Shaping an antibody interface for a bacterial DUF952 protein

The site on this bacterial DUF952 domain-containing protein posed a mixed chemical problem. Charged side chains, histidines and hydrophobic groups lay close together across helices, strands and loops, so an antibody Fv had to cover nonpolar surface without stranding polar groups away from water.

Target sequence: MLIYKILRADEWAALQSSGETAGAPIDVSDGFVHFSTAEQVRETAAKHFAGADGLLLLAFDANALGEALKWEVSRGGALFPHLYAPLRLADVLWHKVLPFENGAHEFPDDL

Starting Fv: VH: QVQLVQSGAEVKKPGASVKVSCKGSGYTFTYGLMHWVRQAPGQRLEWIGEINPRYGNTKYNQKFKGRVTLTVDISASTAYMELSSLRSEDTAVYYCARRLADPDDPDIKMIWGQGTLVTVSS VL: DVVMTQSPLSLPVTPGEPASISCRSSQSHLLSGLGVLINWYLQKPGQSPQLLIYGVSDRASGVPDRFSGSGSGTDFTLKISRVEAEDVGVYYCMQKDIYSTTFGQGTKVEIK

Predicted complex (target, then binder):
């Protein structure tokens, strides 16, 4: 099962340079790395990244993240994947530019 | 309607211990970190530590390591900060604080307890 | 140990005029990677602190747009475009990483 992380360009560059990170500022604040499912990620972009350029969409295998990945009730009463460990470059399956066009971010069609 | 309500003011002698409580209501207690911060009279805010109420793991400011213990009682929706071997310089207002909204909600707001004055005097 | 240094420590202002507060971290973000949070808080007289700016530049819910944050690396700034009487109090910058949370000394903003 794929899960997704949206990073800003400087966050992605730092992950590539360091190999791991505690995540974005919200992840540091909350004490776990926030992810979204395919069904959640467009709303995540709209709510948290409205109008932002330079975004990267990163894909992860939820099963490969192990017991540190917890599915917890959050926004709208839905279960969200939360990682209680560092985000690691080695766990990224693929990354894609997430452009902002026509008032929304352009996601891959096959999520 | 989210609230953090702390226990009342305390007067302690040097060498004693104090345990401050912080009761949360209006939200799911186990979601997100509980932070503890103090402010001595006329001084800056000083971070004491944090606890994840769900798993009980803690991080402490090294200045207080060995003297501070953070705990939670999930069934009572209450966090506790215990500080031992009190000194006069521990006289301060002690606050609990946390993020208000559900973890994946974009609404960024913090909620702070009302503060608990701890006075350490001989 | 991380040290957050604010300047100025005291800032008398005339209502309607701009104000600017700087904050410098003793620790490079490169060592902490992306896992660094920079916030600004206001503590009004007799009150608990309140969050103004989250993650360098994002205003917290309900914070007026006259407040803005900026910065990168080790240098961060809070600006108030037009100071109002309700803006008096002590302003704190804060850095959080996976190891610790550290506040600046505070900047007391008062009407002159």
């Amino acid at each position: 099962m794929l899960i997704y992380k949206i990073l800003r360009a400087d966050e992605w560059a730092a992950l590539q340079s360091s190999g791991e990170t505690a995540g974005a500022p919200i992840d540091v604040s909350d004490g776990f790395v926030h992810f979204s499912t395919a069904e959640q990620v467009r709303e995540t972009a709209a709510k948290h990244f409205a109008g932002a350029d330079g975004l990267l969409l990163l894909a992860f295998d939820a099963n490969a993240l192990g017991e540190a990945l917890k599915w917890e009730v959050s926004r709208g009463g839905a279960l969200f994947p939360h990682l209680y460990a560092p985000l690691r470059l080695a766990d990224v399956l693929w990354h894609k530019v997430l452009p902002f066009e026509n008032g929304a971010h352009e996601f891959p069609d096959d999520l | 309607q989210v609230q953090l309500v702390q226990s009342g003011a305390e007067v302690k002698k040097p060498g004693a211990s104090v345990k401050v409580s912080c009761k949360g209501s209006g939200y799911t207690f186990t979601y997100g970190l509980m932070h503890w911060v103090r402010q001595a009279p006329g001084q800056r805010l000083e971070w004491i530590g944090e606890i994840n109420p769900r798993y009980g793991n803690t991080k402490y400011n090294q200045k207080f390591k060995g003297r501070v213990t953070l705990t939670v009682d999930i069934s009572a929706s209450t966090a506790y900060m215990e500080l031992s071997s009190l000194r006069s310089e521990d006289t301060a207002v002690y606050y609990c604080a946390r993020r208000l909204a559900d973890p994946d909600d974009p609404d960024i707001k913090m909620i702070w307890g009302q503060g608990t004055l701890v006075t350490v005097s001989s | 140990d991380v040290v957050m240094t604010q300047s100025p420590l005291s800032l008398p202002v005339t209502p309607g005029e701009p104000a600017s507060i700087s904050c410098r971290s003793s620790q490079s973000h490169l060592l902490s990677g992306l896992g660094v949070l920079i916030n600004w808080y206001l503590q009004k007289p007799g009150q608990s602190p309140q969050l103004l700016i989250y993650g360098v530049s994002d205003r917290a819910s309900g914070v007026p747009d006259r407040f803005s944050g900026s910065g990168s690396g080790t240098d961060f700034t809070l600006k108030i475009s037009r100071v109002e009487a309700e803006d008096v109090g002590v302003y704190y910058c804060m850095q959080k990483d996976i190891y610790s949370t550290t506040f600046g000394q505070g900047t007391k903003v008062e009407i002159k």

Nothing here was measured, and every structure and effect is a prediction. Residues are numbered sequentially along each chain. Each design was built on, and compared with, the best one so far, called the working design.

In CDR-L3, replacing light-chain isoleucine 98 with methionine was predicted to strengthen binding. Both side chains rested against target Ala22, so the contacts did not explain the gain. Met98 entered the working design.

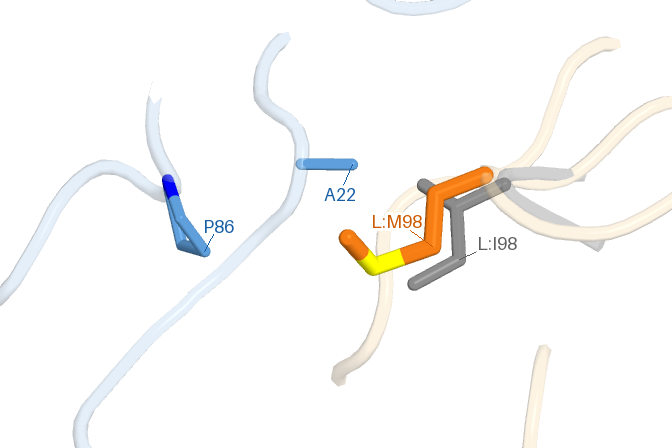
Light-chain isoleucine 98 (gray) to methionine (orange), with target Ala22 and Pro86 in blue. Throughout, dashed lines are the polar contacts of just the one model drawn; the discussion ignores those that don't recur across predictions.

With light-chain leucine 37 to valine, the predicted affinity fell sharply. This CDR-L1 leucine lay against target Pro25, Val28 and Ser29, whereas valine reached only the first two. Being a carbon shorter, it probably covered this helix less well. Leucine stayed.

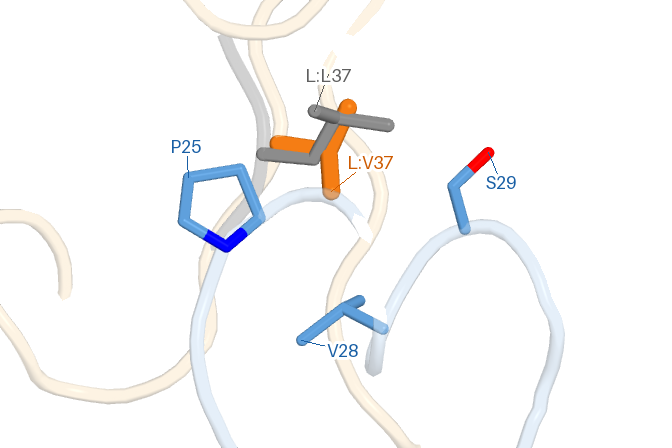
Light-chain leucine 37 to valine, with target Pro25, Val28 and Ser29.

Changing heavy-chain proline 106 to aspartate weakened modelled binding. The CDR-H3 proline sat against target Lys47 and His48, which aspartate only grazed despite a charge complementary to lysine. Nearby heavy-chain Asp102 and Pro103 also lost contacts, suggesting that the rigid ring helped shape the loop. Proline was retained.

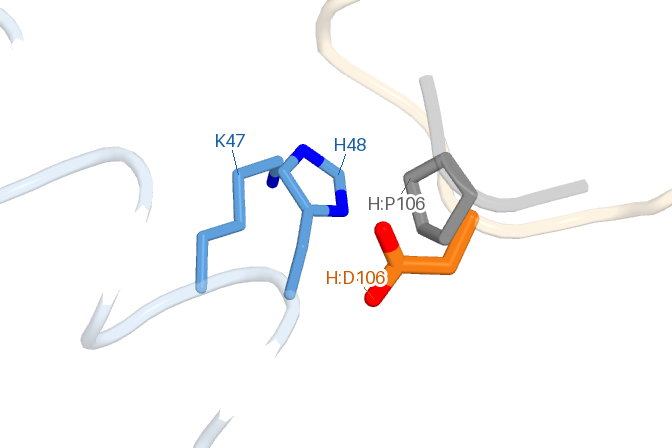
Heavy-chain proline 106 to aspartate, with target Lys47 and His48, the old binder overlaid on the new pose.

Predicted binding with heavy-chain arginine 99 to lysine and light-chain serine 32 to glycine improved. In CDR-H3, lysine kept the salt bridge to target Asp30 but gave up arginine's contact with target Ile26. In CDR-L1, serine had no steady partner, while glycine brushed target Asp10 and Glu11. Light-chain Leu34 also gained packing against target Glu11, Leu15 and Gly23. Neither replacement could be credited alone, and both were carried forward.

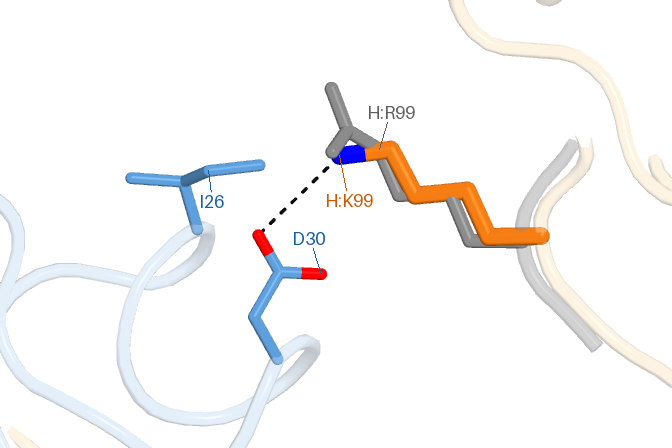
Heavy-chain arginine 99 to lysine, with target Ile26 and Asp30.

Our model suggested that changing heavy-chain proline 103 to tyrosine greatly hindered recognition of the target. Proline had rested on target Phe32, but tyrosine met target Ile26 in a shifted pose, and both antibody chains lost contacts elsewhere. The large ring may have been hard to accommodate in CDR-H3, and it was dropped.

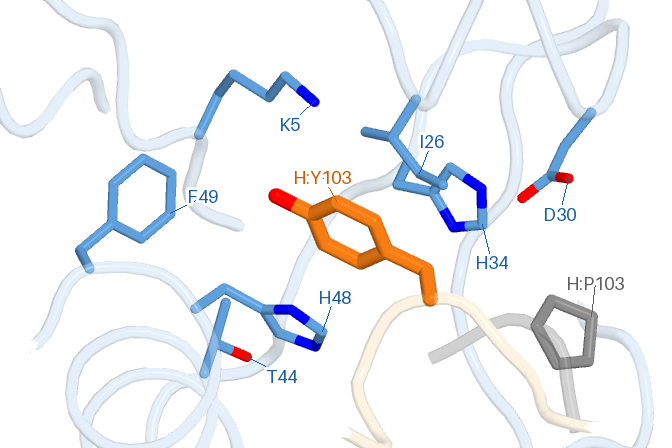
Heavy-chain proline 103 to tyrosine, with target Ile26, Asp30, His34 and His48, the old binder overlaid on the new pose.

In CDR-L1, the replacement of light-chain glycine 35 with serine weakened computed binding severely. Glycine's backbone had formed hydrogen bonds with target Thr21 and the backbone of target Gly23, an approach that probably left little room for a side chain. The serine variant could not be placed reliably on the target, and glycine stayed.

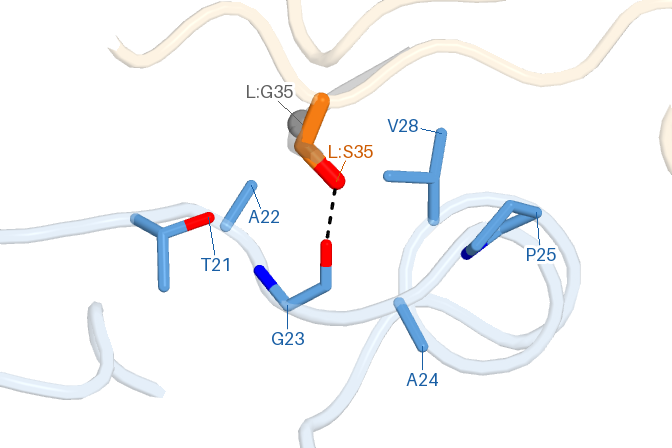
Light-chain glycine 35 to serine, with target Thr21 through Pro25 and Val28.

With heavy-chain arginine 54 to asparagine, the predicted affinity stayed about where it was. A CDR-H2 salt bridge to target Glu72 became a hydrogen bond, and light-chain Leu31 picked up target Ala14. A neutral polar partner seemed sufficient here, but the working design kept arginine.

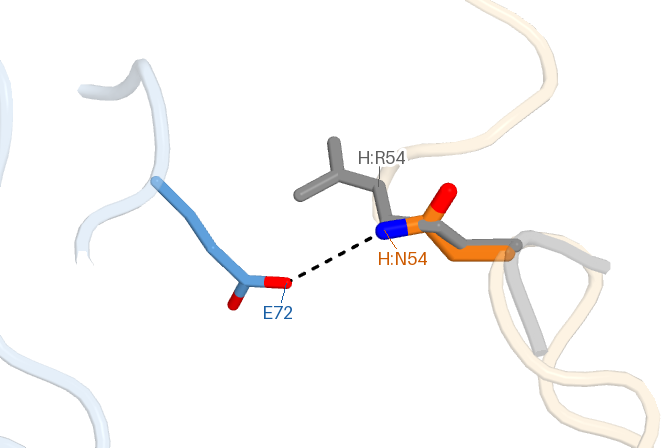
Heavy-chain arginine 54 to asparagine, with target Glu72.

Changing heavy-chain proline 53 to isoleucine improved predicted binding. Neither residue made lasting contact with the target from this CDR-H2 position. However, heavy-chain Tyr31 gained packing against target Phe32, Glu72 and His82, while light-chain Met98 left target Ala22. The benefit was plausibly indirect, through better seating of neighbouring CDR-H1. Ile53 joined the working design.

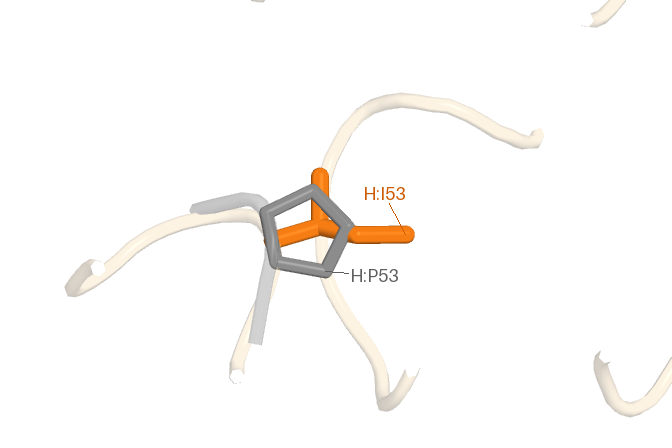
Heavy-chain proline 53 to isoleucine, with no target residue near enough to draw.

Modelled binding with light-chain glycine 33 to leucine held roughly level. Both residues only skimmed target Pro25, so the added hydrophobic group apparently found little to cover. Heavy-chain Tyr31 lost its packing against target Val73. Glycine was kept.

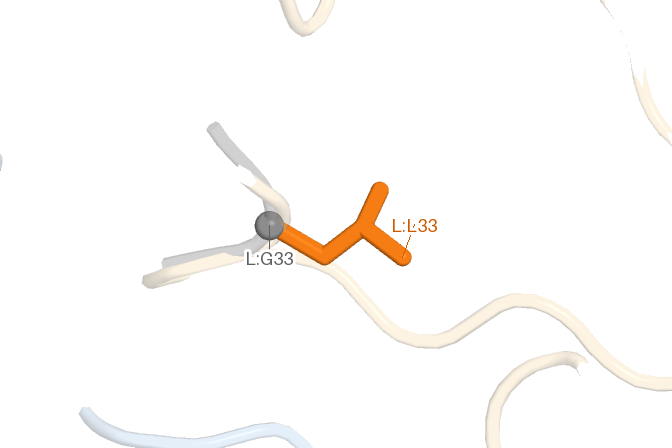
Light-chain glycine 33 to leucine, with no target residue near enough to draw.

Our model suggested that light-chain glycine 33 to aspartate, together with light-chain aspartate 97 to glutamate, strongly hindered recognition. Position 33 traded a glancing contact with target Pro25 for equally faint ones with Ala14, Thr21 and Gly23, while position 97 still just brushed target Val28. Hydrogen bonds from light-chain Gly35 to target Gly23 and from heavy-chain Tyr55 to target Glu72 disappeared. Neither replacement could be blamed alone, and both were discarded.

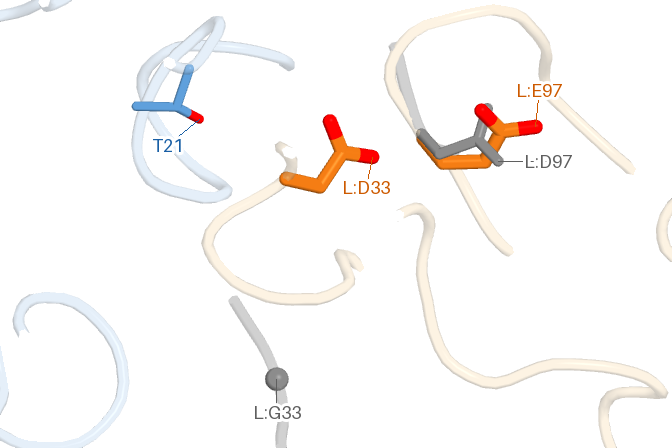
Light-chain glycine 33 to aspartate and aspartate 97 to glutamate, with target Thr21, the old binder overlaid on the new pose.

In CDR-L1, changing light-chain leucine 34 to isoleucine and leucine 37 to arginine greatly weakened predicted binding. Leu34 had covered target Glu11, Ala14, Leu15, Thr21 and Gly23, and Leu37 target Pro25, Val28 and Ser29. No trustworthy arrangement emerged for the variant. Altered branching, a charge on a largely nonpolar patch, or both could have been responsible. The leucines stayed.

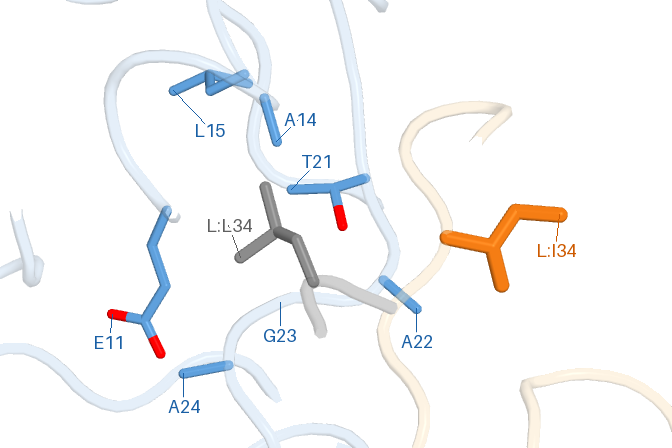
Light-chain leucine 34 to isoleucine, overlaid on the earlier pose, with target Glu11, Ala14, Leu15, Thr21 and Gly23.

With heavy-chain leucine 33 to asparagine, the computed affinity fell. Packing against target Asp30 gave way to a hydrogen bond with its backbone. Although some contacts formed elsewhere, heavy-chain Tyr31 in the same loop lost target Phe32, Glu72 and its hydrogen bond to the Val73 backbone. The new bond apparently did not repay those losses, and leucine remained.

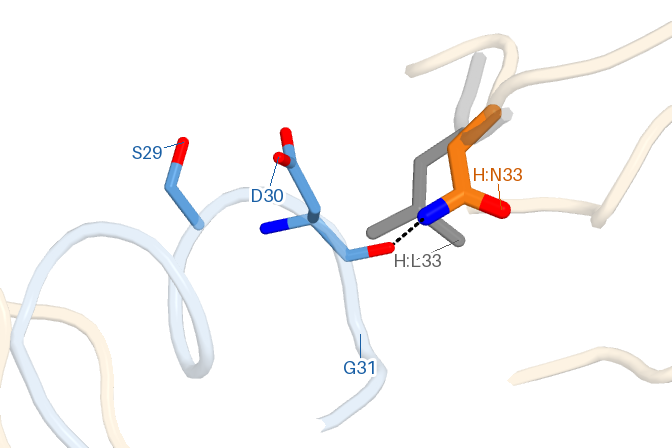
Heavy-chain leucine 33 to asparagine, with target Ser29, Asp30 and Gly31.

Heavy-chain proline 103 to tyrosine, now in a design carrying heavy-chain Ile53, again weakened predicted binding greatly. This time tyrosine kept target Phe32, reached Asp30 and bonded through its backbone to Ser74. Yet heavy-chain Tyr31 lost packing against target Val73, and heavy-chain Tyr55 its bond to target Glu72. Local gains seemed to come at the expense of the wider fit, and proline stayed.

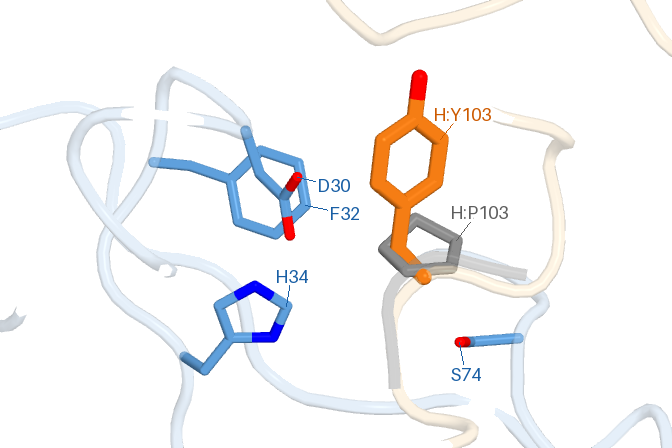
Heavy-chain proline 103 to tyrosine, with target Asp30, Phe32, His34 and Ser74.

Computed binding with light-chain glycine 35 to histidine worsened markedly. Histidine leaned on target Glu11 and Pro25 but forfeited the backbone hydrogen bonds to Thr21 and Gly23. As with serine, a side chain seemed to obstruct close approach to this target loop. Glycine was retained.

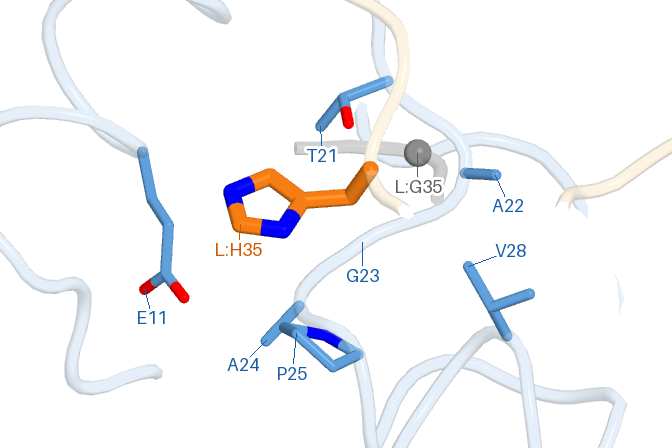
Light-chain glycine 35 to histidine, with target Glu11, Thr21, Gly23 and Pro25.

Our model suggested that changing heavy-chain proline 103 to lysine severely hindered recognition. Lysine abandoned target Phe32 and merely grazed His34 and Ser74, while heavy-chain Pro106 lost target Lys47. A flexible, charged chain was probably a poor substitute for a compact ring, and it was not adopted.

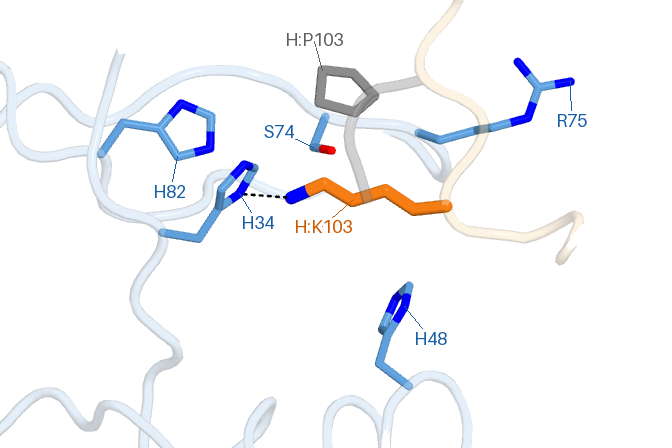
Heavy-chain proline 103 to lysine, with target His34, His48 and Ser74, the old binder overlaid on the new pose.

In CDR-H2 and CDR-H3, heavy-chain tyrosine 55 to isoleucine and proline 103 to asparagine together left predicted binding about as it was. Isoleucine kept target Tyr84 but lost Lys70 and the hydrogen bond to Glu72. Asparagine left target Phe32, bonding instead to His34 and, through its backbone, to His48 and Ser74. Heavy-chain Asp104 lost its own bond to target His34. Gains and losses appeared to cancel, and neither replacement was kept.

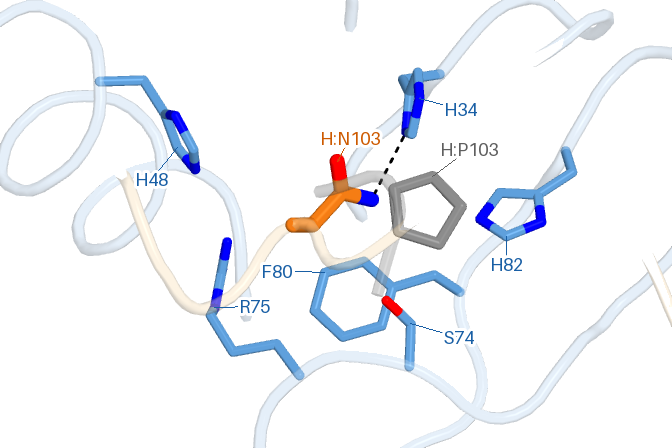
Heavy-chain proline 103 to asparagine, with target His34, His48 and Ser74, the old binder overlaid on the new pose.

With heavy-chain proline 103 to asparagine alone, the predicted affinity fell. Asparagine lay against target Phe32, as proline had, without the hydrogen bonds of the paired design, and heavy-chain Tyr31 lost packing against target Val73. Heavy-chain Ile55 had therefore seemingly offset the cost of asparagine, which need not make it useful by itself. Proline remained.

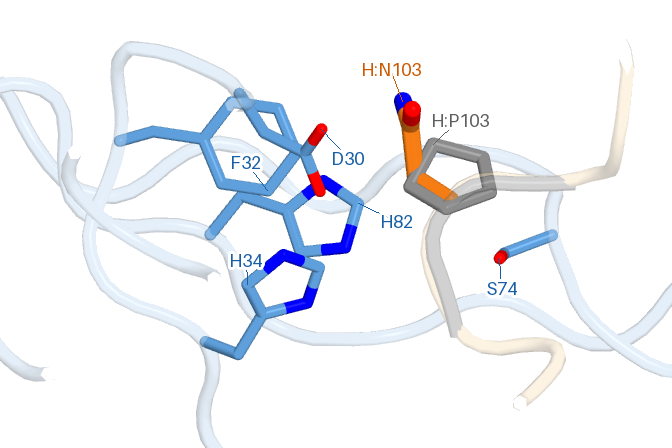
Heavy-chain proline 103 to asparagine, with target Phe32, His34 and Ser74.

The best design overall combined light-chain Gly32 and Met98 with heavy-chain Ile53 and Lys99. It was predicted to bind far better than the start, with a confidently modelled interface.

Final Fv: VH: QVQLVQSGAEVKKPGASVKVSCKGSGYTFTYGLMHWVRQAPGQRLEWIGEINIRYGNTKYNQKFKGRVTLTVDISASTAYMELSSLRSEDTAVYYCARKLADPDDPDIKMIWGQGTLVTVSS VL: DVVMTQSPLSLPVTPGEPASISCRSSQSHLLGGLGVLINWYLQKPGQSPQLLIYGVSDRASGVPDRFSGSGSGTDFTLKISRVEAEDVGVYYCMQKDMYSTTFGQGTKVEIK

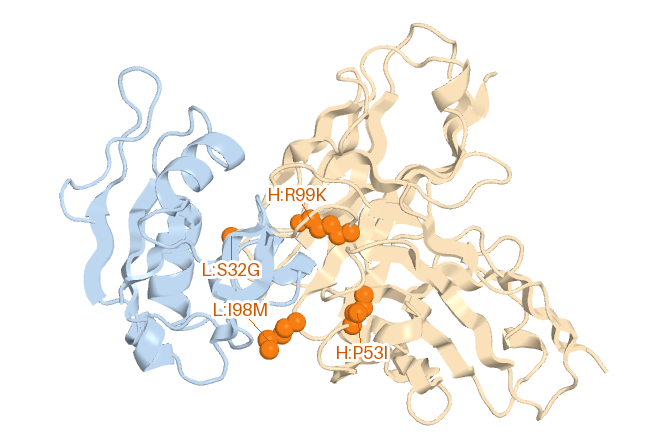
The final complex, with the target pale blue, the binder pale orange and side chains differing from the start as orange spheres.

In the light chain, the predictions favored leucines at 34 and 37 against the target's helical patches, and glycine at 35 for backbone bonding to target Thr21 and Gly23. In the heavy chain, they favored Leu33 and a positive charge at 99 beside target Asp30, a polar or positive partner at 54 for target Glu72, and prolines at 103 and 106. Heavy-chain Ile53 appeared to help Tyr31 spread across target Phe32, Glu72, Val73 and His82. Heavy-chain Asp104 bonded to target His34, Ser74 and His82, although it was never varied.

The predictions disfavored any tested side chain at light-chain 35, a shorter one at light-chain 37, bulk or charge in place of the CDR-H3 prolines, and new local contacts that came at the cost of established ones.